Nanobody mutants against an Arthrobacter YlxR family protein

The target was a YlxR family protein from Arthrobacter: MALEWIGLMSLRHQPVRTCIGCRGRDDQANLVRWSAVNHGGVSVAEVDLRRRLMGRGAWLHPRPSCVELALKRKAFNRAFRGAVDTRGVEHWLHTLQEVSTSEPPA

The starting nanobody, numbered sequentially along its chain, was: QVQLVESGGGLVQAGGSLRLSCAASGRKLSIYSIGWFRQAPGKEREIVGAIQAFNENTYYADSVRGRVTISRDYAQNTVYLQMNSLKPEDTAVYYCAATRRFPLRGLLRPSDYNYWGQGTQVTVSS

Predicted starting complex, target first:
Amino acid sequence: MALEWIGLMSLRHQPVRTCIGCRGRDDQANLVRWSAVNHGGVSVAEVDLRRRLMGRGAWLHPRPSCVELALKRKAFNRAFRGAVDTRGVEHWLHTLQEVSTSEPPA
Amino acid sequence: QVQLVESGGGLVQAGGSLRLSCAASGRKLSIYSIGWFRQAPGKEREIVGAIQAFNENTYYADSVRGRVTISRDYAQNTVYLQMNSLKPEDTAVYYCAATRRFPLRGLLRPSDYNYWGQGTQVTVSS
Repeated sequence: MALEWIGLMSLRHQPVRTCIGCRGRDDQANLVRWSAVNHGGVSVAEVDLRRRLMGRGAWLHPRPSCVELALKRKAFNRAFRGAVDTRGVEHWLHTLQEVSTSEPPA
Repeated sequence: QVQLVESGGGLVQAGGSLRLSCAASGRKLSIYSIGWFRQAPGKEREIVGAIQAFNENTYYADSVRGRVTISRDYAQNTVYLQMNSLKPEDTAVYYCAATRRFPLRGLLRPSDYNYWGQGTQVTVSS
């Protein structure tokens, strides 16, 4: 009880972001940040693990349904205002789907 | 199925530092949120801190805040718990645990975790 309260108080002031897949608003602690990184003139979507990459961020729930919507709607191109290589996002989707089918829900 | 092995425990004097390791095999650690827990004799297992899958957001219990840091090494498939300014009350068996749960609010209790290491003893002498 006391530890739960302390933890909840620590988390209460999370910025709210919009998931680019489902368009739902959520605390940023419930979303994964992606950035566009330039590799030899090509803009590539990469996960920003430490939230330290410069530039625009795109926020996405780590759920297959949200990732699929973002890819179908070309939401990364919109978020980064240009063509973006999303092969890394596609690989991430397959990883999320494989783990979901092979492990019990938490 | 992911397997977790803790290491790095031992005896240390009060005020000292220790780094614990949680090595994972069987699955990439990046898809799991990882919690560090500890259990002193006669007490319930309690959270020390947690790190989210995919974004490295962290939570630390108030009793250790400012004295511990959790980090990941993706190449080694390992999560670390760096503990500084150790006190005798930090003496416990330390466990790492893994879950596919993502929100930090759902990472705070032992029941939130599916996979557990066997633990490593940390003893802090006066």

All structures and binding outcomes described here were computed, and none came from an assay.

The first mutant was N57F+R100G. Binder N57 had hydrogen-bonded to target R51, while binder R100 had touched target V99 and formed a salt bridge with E103. The mutant scored above the start and became the current lead. The pose shifted, F57 lay against target Q14, Q28, A29 and R51, and G100 made a backbone hydrogen bond to target E103. The ring's broad contact may have outweighed the lost salt bridge.

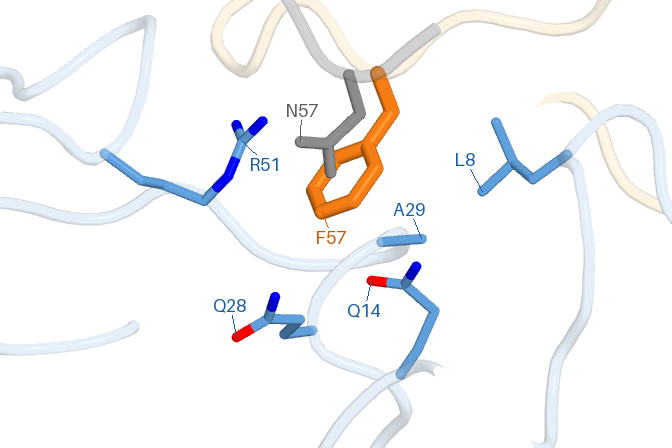
N57F is shown near target Q14, Q28, A29 and R51, with the old side chain gray, the new one orange and target residues blue. Each close-up shows one of several predicted models, with close polar atoms joined by dashes; the description keeps to bonds found in a majority of the models.

F102I+L108T replaced a ring that rested on target N30 and P62 and a leucine with no lasting contact. Predicted binding was far weaker than for the current lead. The complex could not be modelled reliably, but isoleucine may have been a poor substitute for the flat ring.

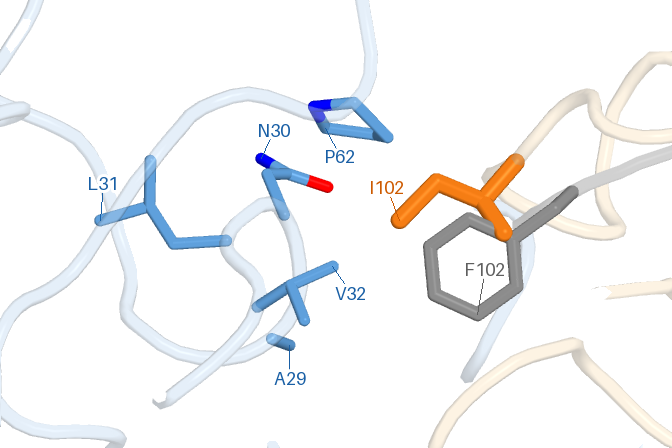
F102I is shown with target N30, V32 and P62.

P103G+G106S changed a proline that touched target N30 and a glycine without a steady partner. It scored far above the current lead and took its place. In the shifted pose, G103 only grazed target N30 and S106 had no stable contact, but binder L104 reached target L11 and binder R101 gained a backbone hydrogen bond to target E103. Altered backbone flexibility may have let CDR3 settle better.

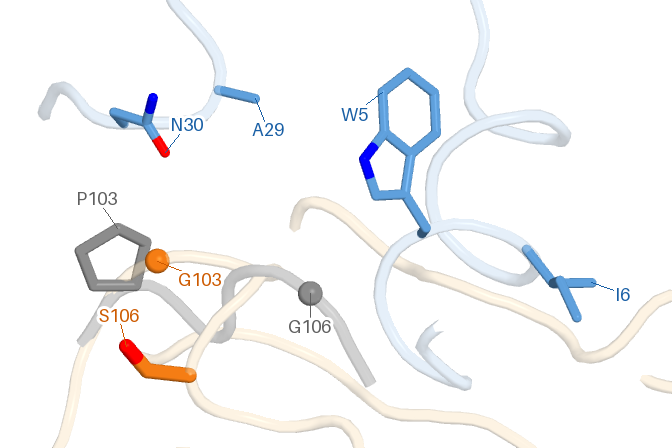
P103G+G106S is shown with target W5, I6, A29 and N30.

In G103S+R109K, the old glycine had brushed target N30 and the arginine had made no regular contact. The calculation strongly disfavored the pair and gave no dependable pose. The loop may have needed a backbone shape at 103 that glycine adopts most easily, although R109K could also have been responsible.

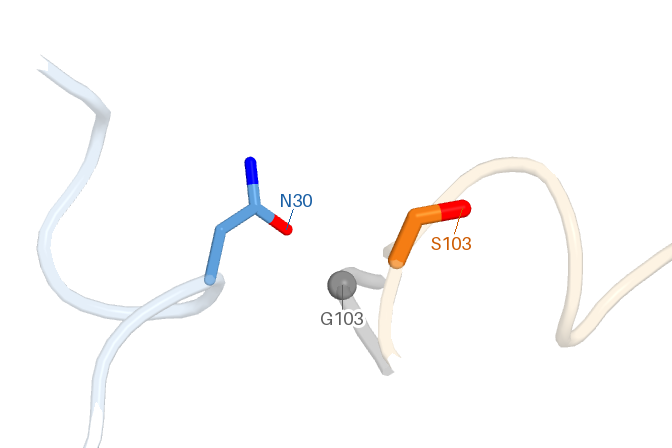
G103S is shown beside target N30.

R101H+F102N altered an arginine with a backbone hydrogen bond to target E103 and the ring that now covered target N30, V32 and P62. It scored far below the current lead. Its placement on the target was uncertain, as with the earlier F102 mutant, which suggested that the ring helped anchor CDR3.

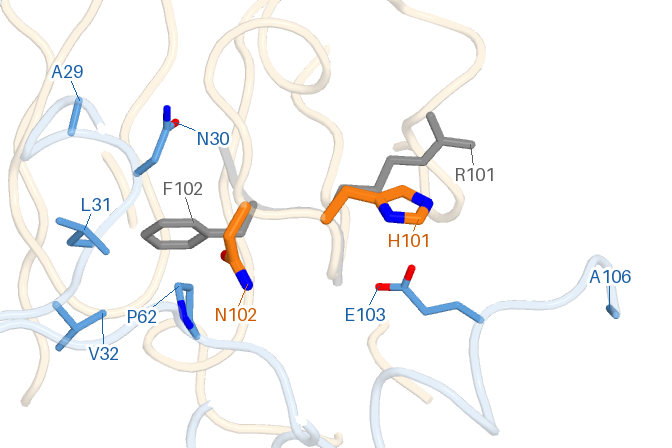
R101H+F102N is shown with target N30, V32, P62 and E103.

F57N+G100R restored two starting residues. F57 had touched target Q14, Q28, A29 and R51, and G100 had made a backbone hydrogen bond to target E103. Predicted binding was much weaker. The hydrogen bond to target R51 and salt bridge to E103 returned, but the pose shifted and binder N55 lost its bonds to target A29 and R51. The recovered polar contacts apparently could not make up for the ring and the seating that came with it.

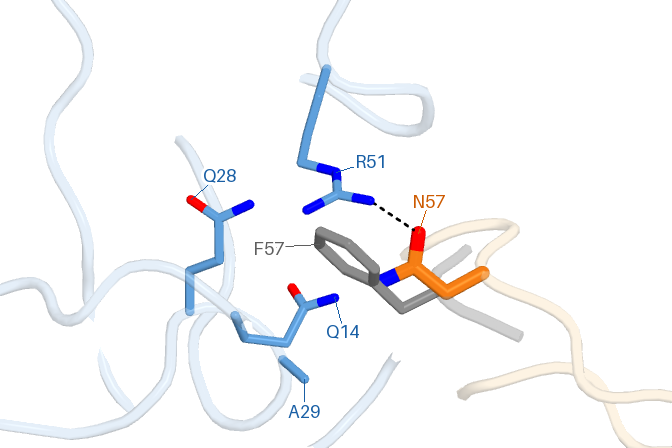
F57N is shown with target Q14, Q28, A29 and R51.

Q52S+F54W replaced a glutamine hydrogen-bonded to the backbone of target A29 and a ring nestled against target V32, W92 and L96. The mutant underperformed the current lead in silico. W54 additionally reached target P62 and T95, but S52 held no contact and binder F57 lost target Q28 and R51. Serine was probably too short for the bond, and the larger ring may have disturbed its neighbors.

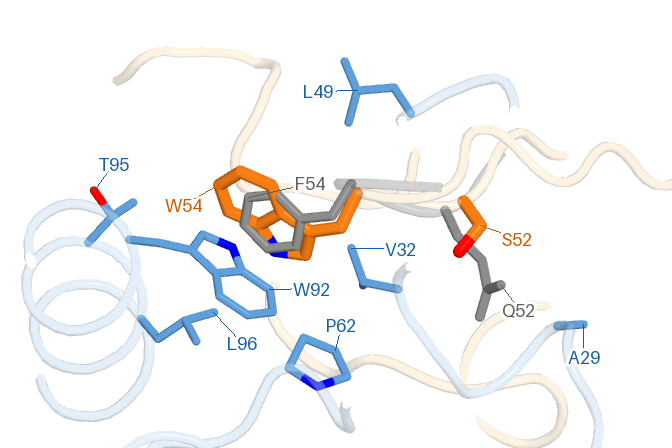
Q52S+F54W is shown with target A29, V32, P62, W92, T95 and L96.

I34V+Y115F changed an isoleucine with no steady contact and a tyrosine hydrogen-bonded to the backbone of target S102. It was predicted to boost binding and became the current lead. F115 rested against target S102, which gained hydrogen bonds from binder Q1 and N114. Binder Y32 met target V99, although binder R101 lost its backbone bond. Removing the hydroxyl may have opened target S102 to other partners, but an indirect effect of V34 was also possible.

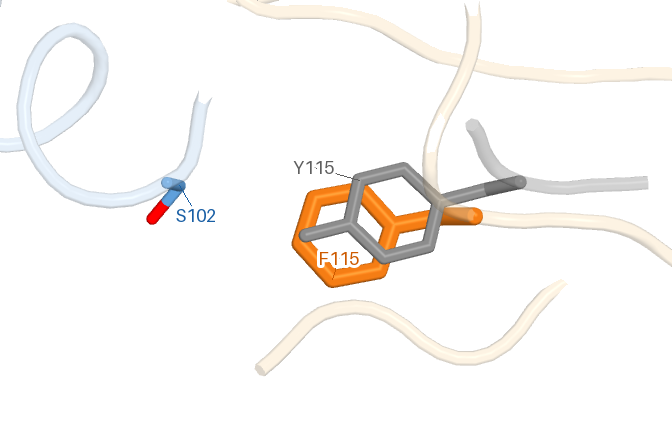
Y115F is shown beside target S102.

In Y32K+S111A, the tyrosine had leaned on target V99 and the serine had skimmed target P104. The pair scored far below the current lead. K32 made only glancing contacts, A111 made no steady ones, and the shifted pose drew binder I31 off target T95 and V99. A charged side chain probably suited this largely nonpolar helix face poorly.

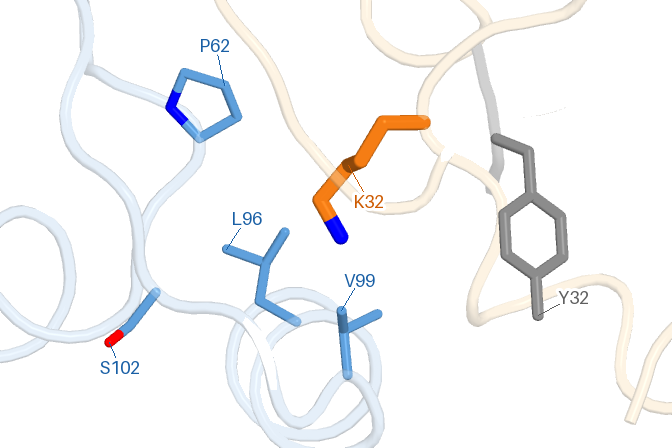
Y32K is shown with target P62, L96, V99 and S102.

F57Y+G100D added a hydroxyl to the ring lying on target Q14, Q28, A29 and R51, and replaced a glycine in faint contact with target V99. It was predicted to diminish binding greatly. Y57 kept the ring's contacts and added hydrogen bonds, and D100 pressed on target V99, but binder Y32 lost that valine and binder F102 lost target V32. Placing a charge against valine may have been costly, so tyrosine itself could not be judged.

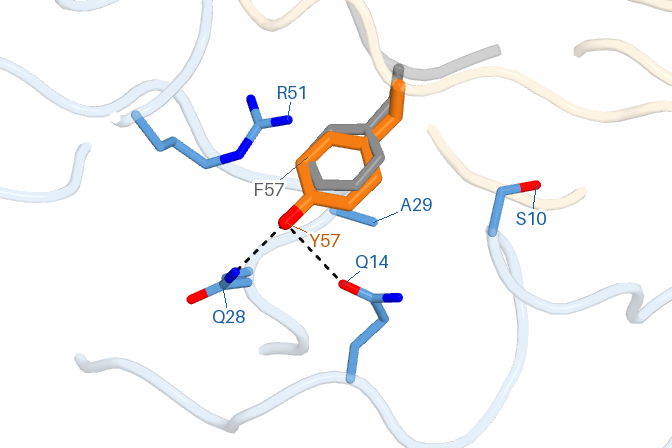
F57Y is shown with target Q14, Q28, A29 and R51.

Q52E+G103T changed the glutamine bonded to the backbone of target A29 and the glycine at the edge of target N30. The calculation heavily disfavored it. The nanobody adopted a different pose, with E52 against target L49 and T103 bonded to target A29 while touching N30, L31 and P62. Charged glutamate lacks glutamine's hydrogen-bond donor and threonine adds branched bulk, so either may have upset the earlier fit.

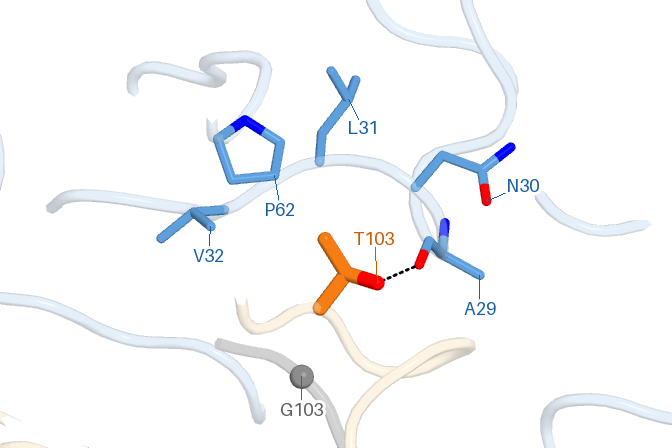
G103T is shown with target A29, N30, L31 and P62, with the old binder laid onto the new pose.

Y32Q+F115S exchanged the rings touching target V99 and S102, respectively, for polar side chains. Predicted binding was far weaker. Neither new residue held a contact, the pose moved, and binder N55 and E56 lost their links to target R51 and R50. One or both rings probably steadied the nanobody against the end of the target helix.

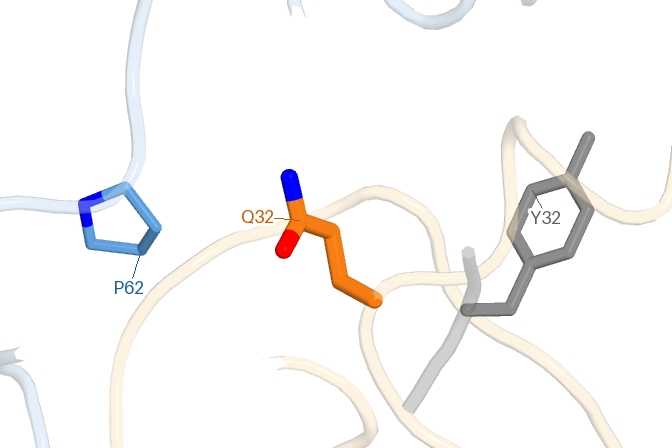
Y32Q is shown near target P62, with the old binder laid onto the new pose.

In I31H+G100Y, the isoleucine had spanned target T95 and V99, and the glycine had only just reached V99. The mutant scored below the current lead. H31 kept only target T95 while Y100 touched V99, and binder Q1, N114 and F115 all let go of target S102. The added bulk may have held that edge of the interface apart.

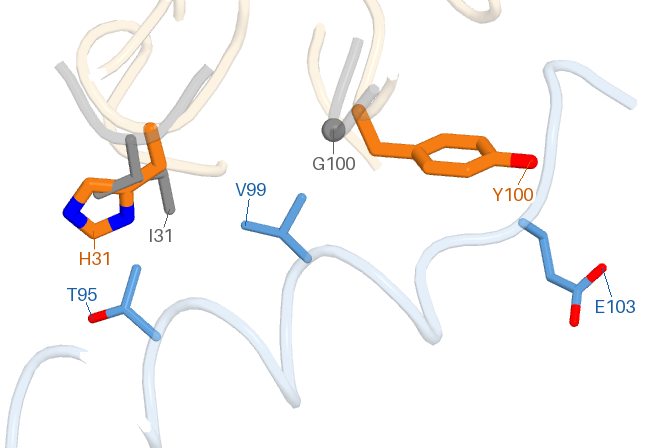
I31H+G100Y is shown with target T95, V99 and E103.

F54I+N114Q replaced the ring against target V32, W92 and L96 and an asparagine that bonded to the backbone of target S102 and touched P104. It underperformed by a wide margin in silico. With no trustworthy pose, contacts could not explain this, though isoleucine may have filled the hydrophobic patch poorly.

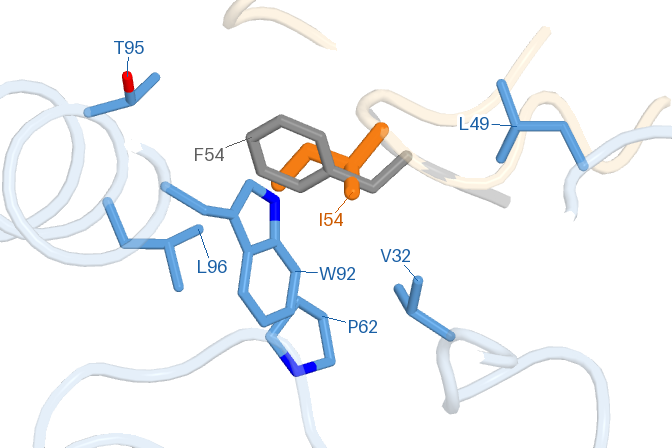
F54I is shown with target V32, W92 and L96.

I31V+F54A shortened the isoleucine on target T95 and V99 and the phenylalanine on target V32, W92 and L96. It scored far below the current lead. V31 kept its partners, whereas A54 retained only target V32, and binder F102 slipped off that residue. The missing ring was the likelier cause, although it was not tested alone.

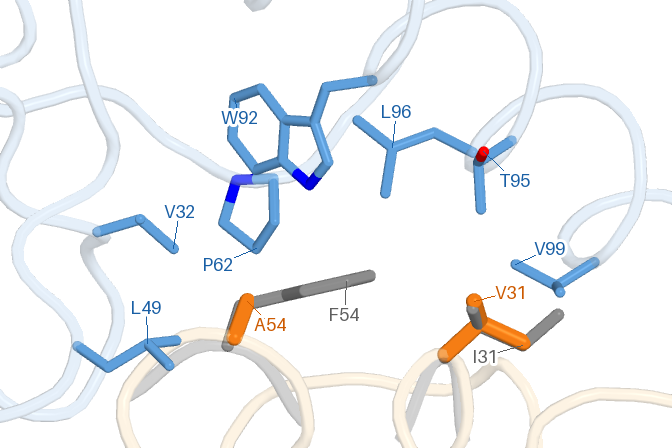
I31V+F54A is shown with target V32, W92, T95, L96 and V99.

I31T+F57N put polar residues in place of the isoleucine on target T95 and V99 and the ring on target Q14, Q28, A29 and R51. The pair was predicted to diminish binding sharply. No reliable pose emerged, perhaps because CDR1 and CDR2 lost nonpolar contact together.

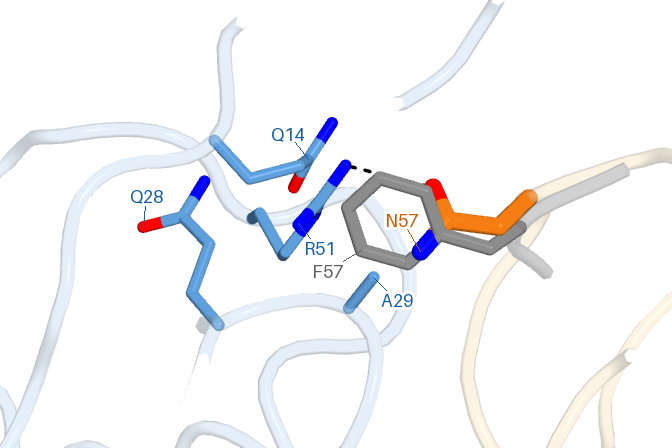
F57N is shown among target Q14, Q28, A29 and R51.

R27A+R101M removed arginines that lightly touched target E98 and P104, respectively. It was strongly disfavored by the calculation. A27 had no lasting contact, M101 grazed target E103, and the shifted pose lost hydrogen bonds to target S102 and binder Y32's contact with target V99. The arginines' faint contacts explained little, but longer-range attraction to target E98 and E103 may have mattered.

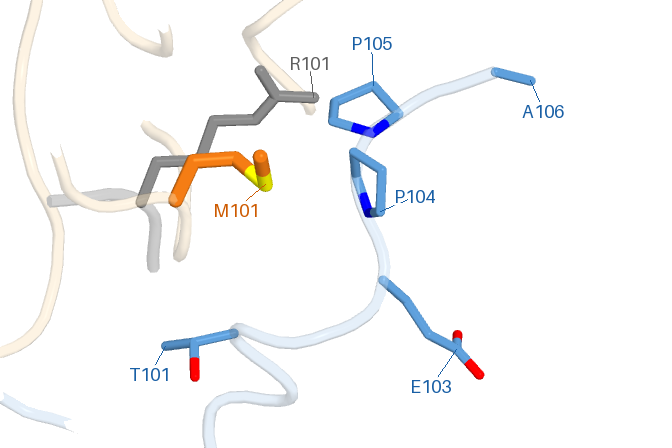
R101M is shown with target T101, E103 and P104.

The best design carried I34V+N57F+R100G+P103G+G106S+Y115F, and its predicted binding was far stronger than that of the start, with a confidently modelled interface. Its sequence was: QVQLVESGGGLVQAGGSLRLSCAASGRKLSIYSVGWFRQAPGKEREIVGAIQAFNEFTYYADSVRGRVTISRDYAQNTVYLQMNSLKPEDTAVYYCAATGRFGLRSLLRPSDYNFWGQGTQVTVSS

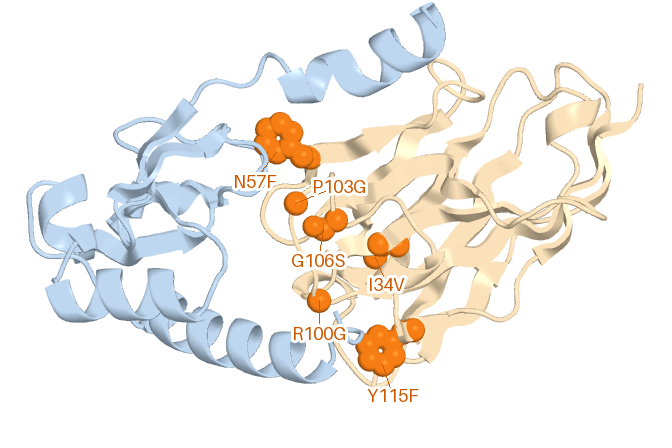
The final complex is shown with the target pale blue, the binder pale orange and side chains that differ from the start as orange spheres.

Overall, the predictions favored a binder that set aromatic rings on several target patches: F54 on target V32, W92 and L96; F57 on target Q14, Q28, A29 and R51; and F102 on target N30, V32 and P62. They also favored nonpolar I31 and aromatic Y32 and F115 along the target helix from T95 to S102. Neutral amides at binder Q52, N55 and N114 supplied hydrogen bonds to the target backbone, and the preferred CDR3 had glycine at 100 and 103.

The calculation disfavored mutants that removed those rings, enlarged F54, added side chains at binder 100 or 103, put charge at binder 32 or 52, or dropped binder R27 and R101 together. Extra local contacts did not improve predicted binding in mutants such as Q52S+F54W and F57Y+G100D, which loosened other anchors. Because every mutant paired two replacements, these preferences for individual positions remained inferences.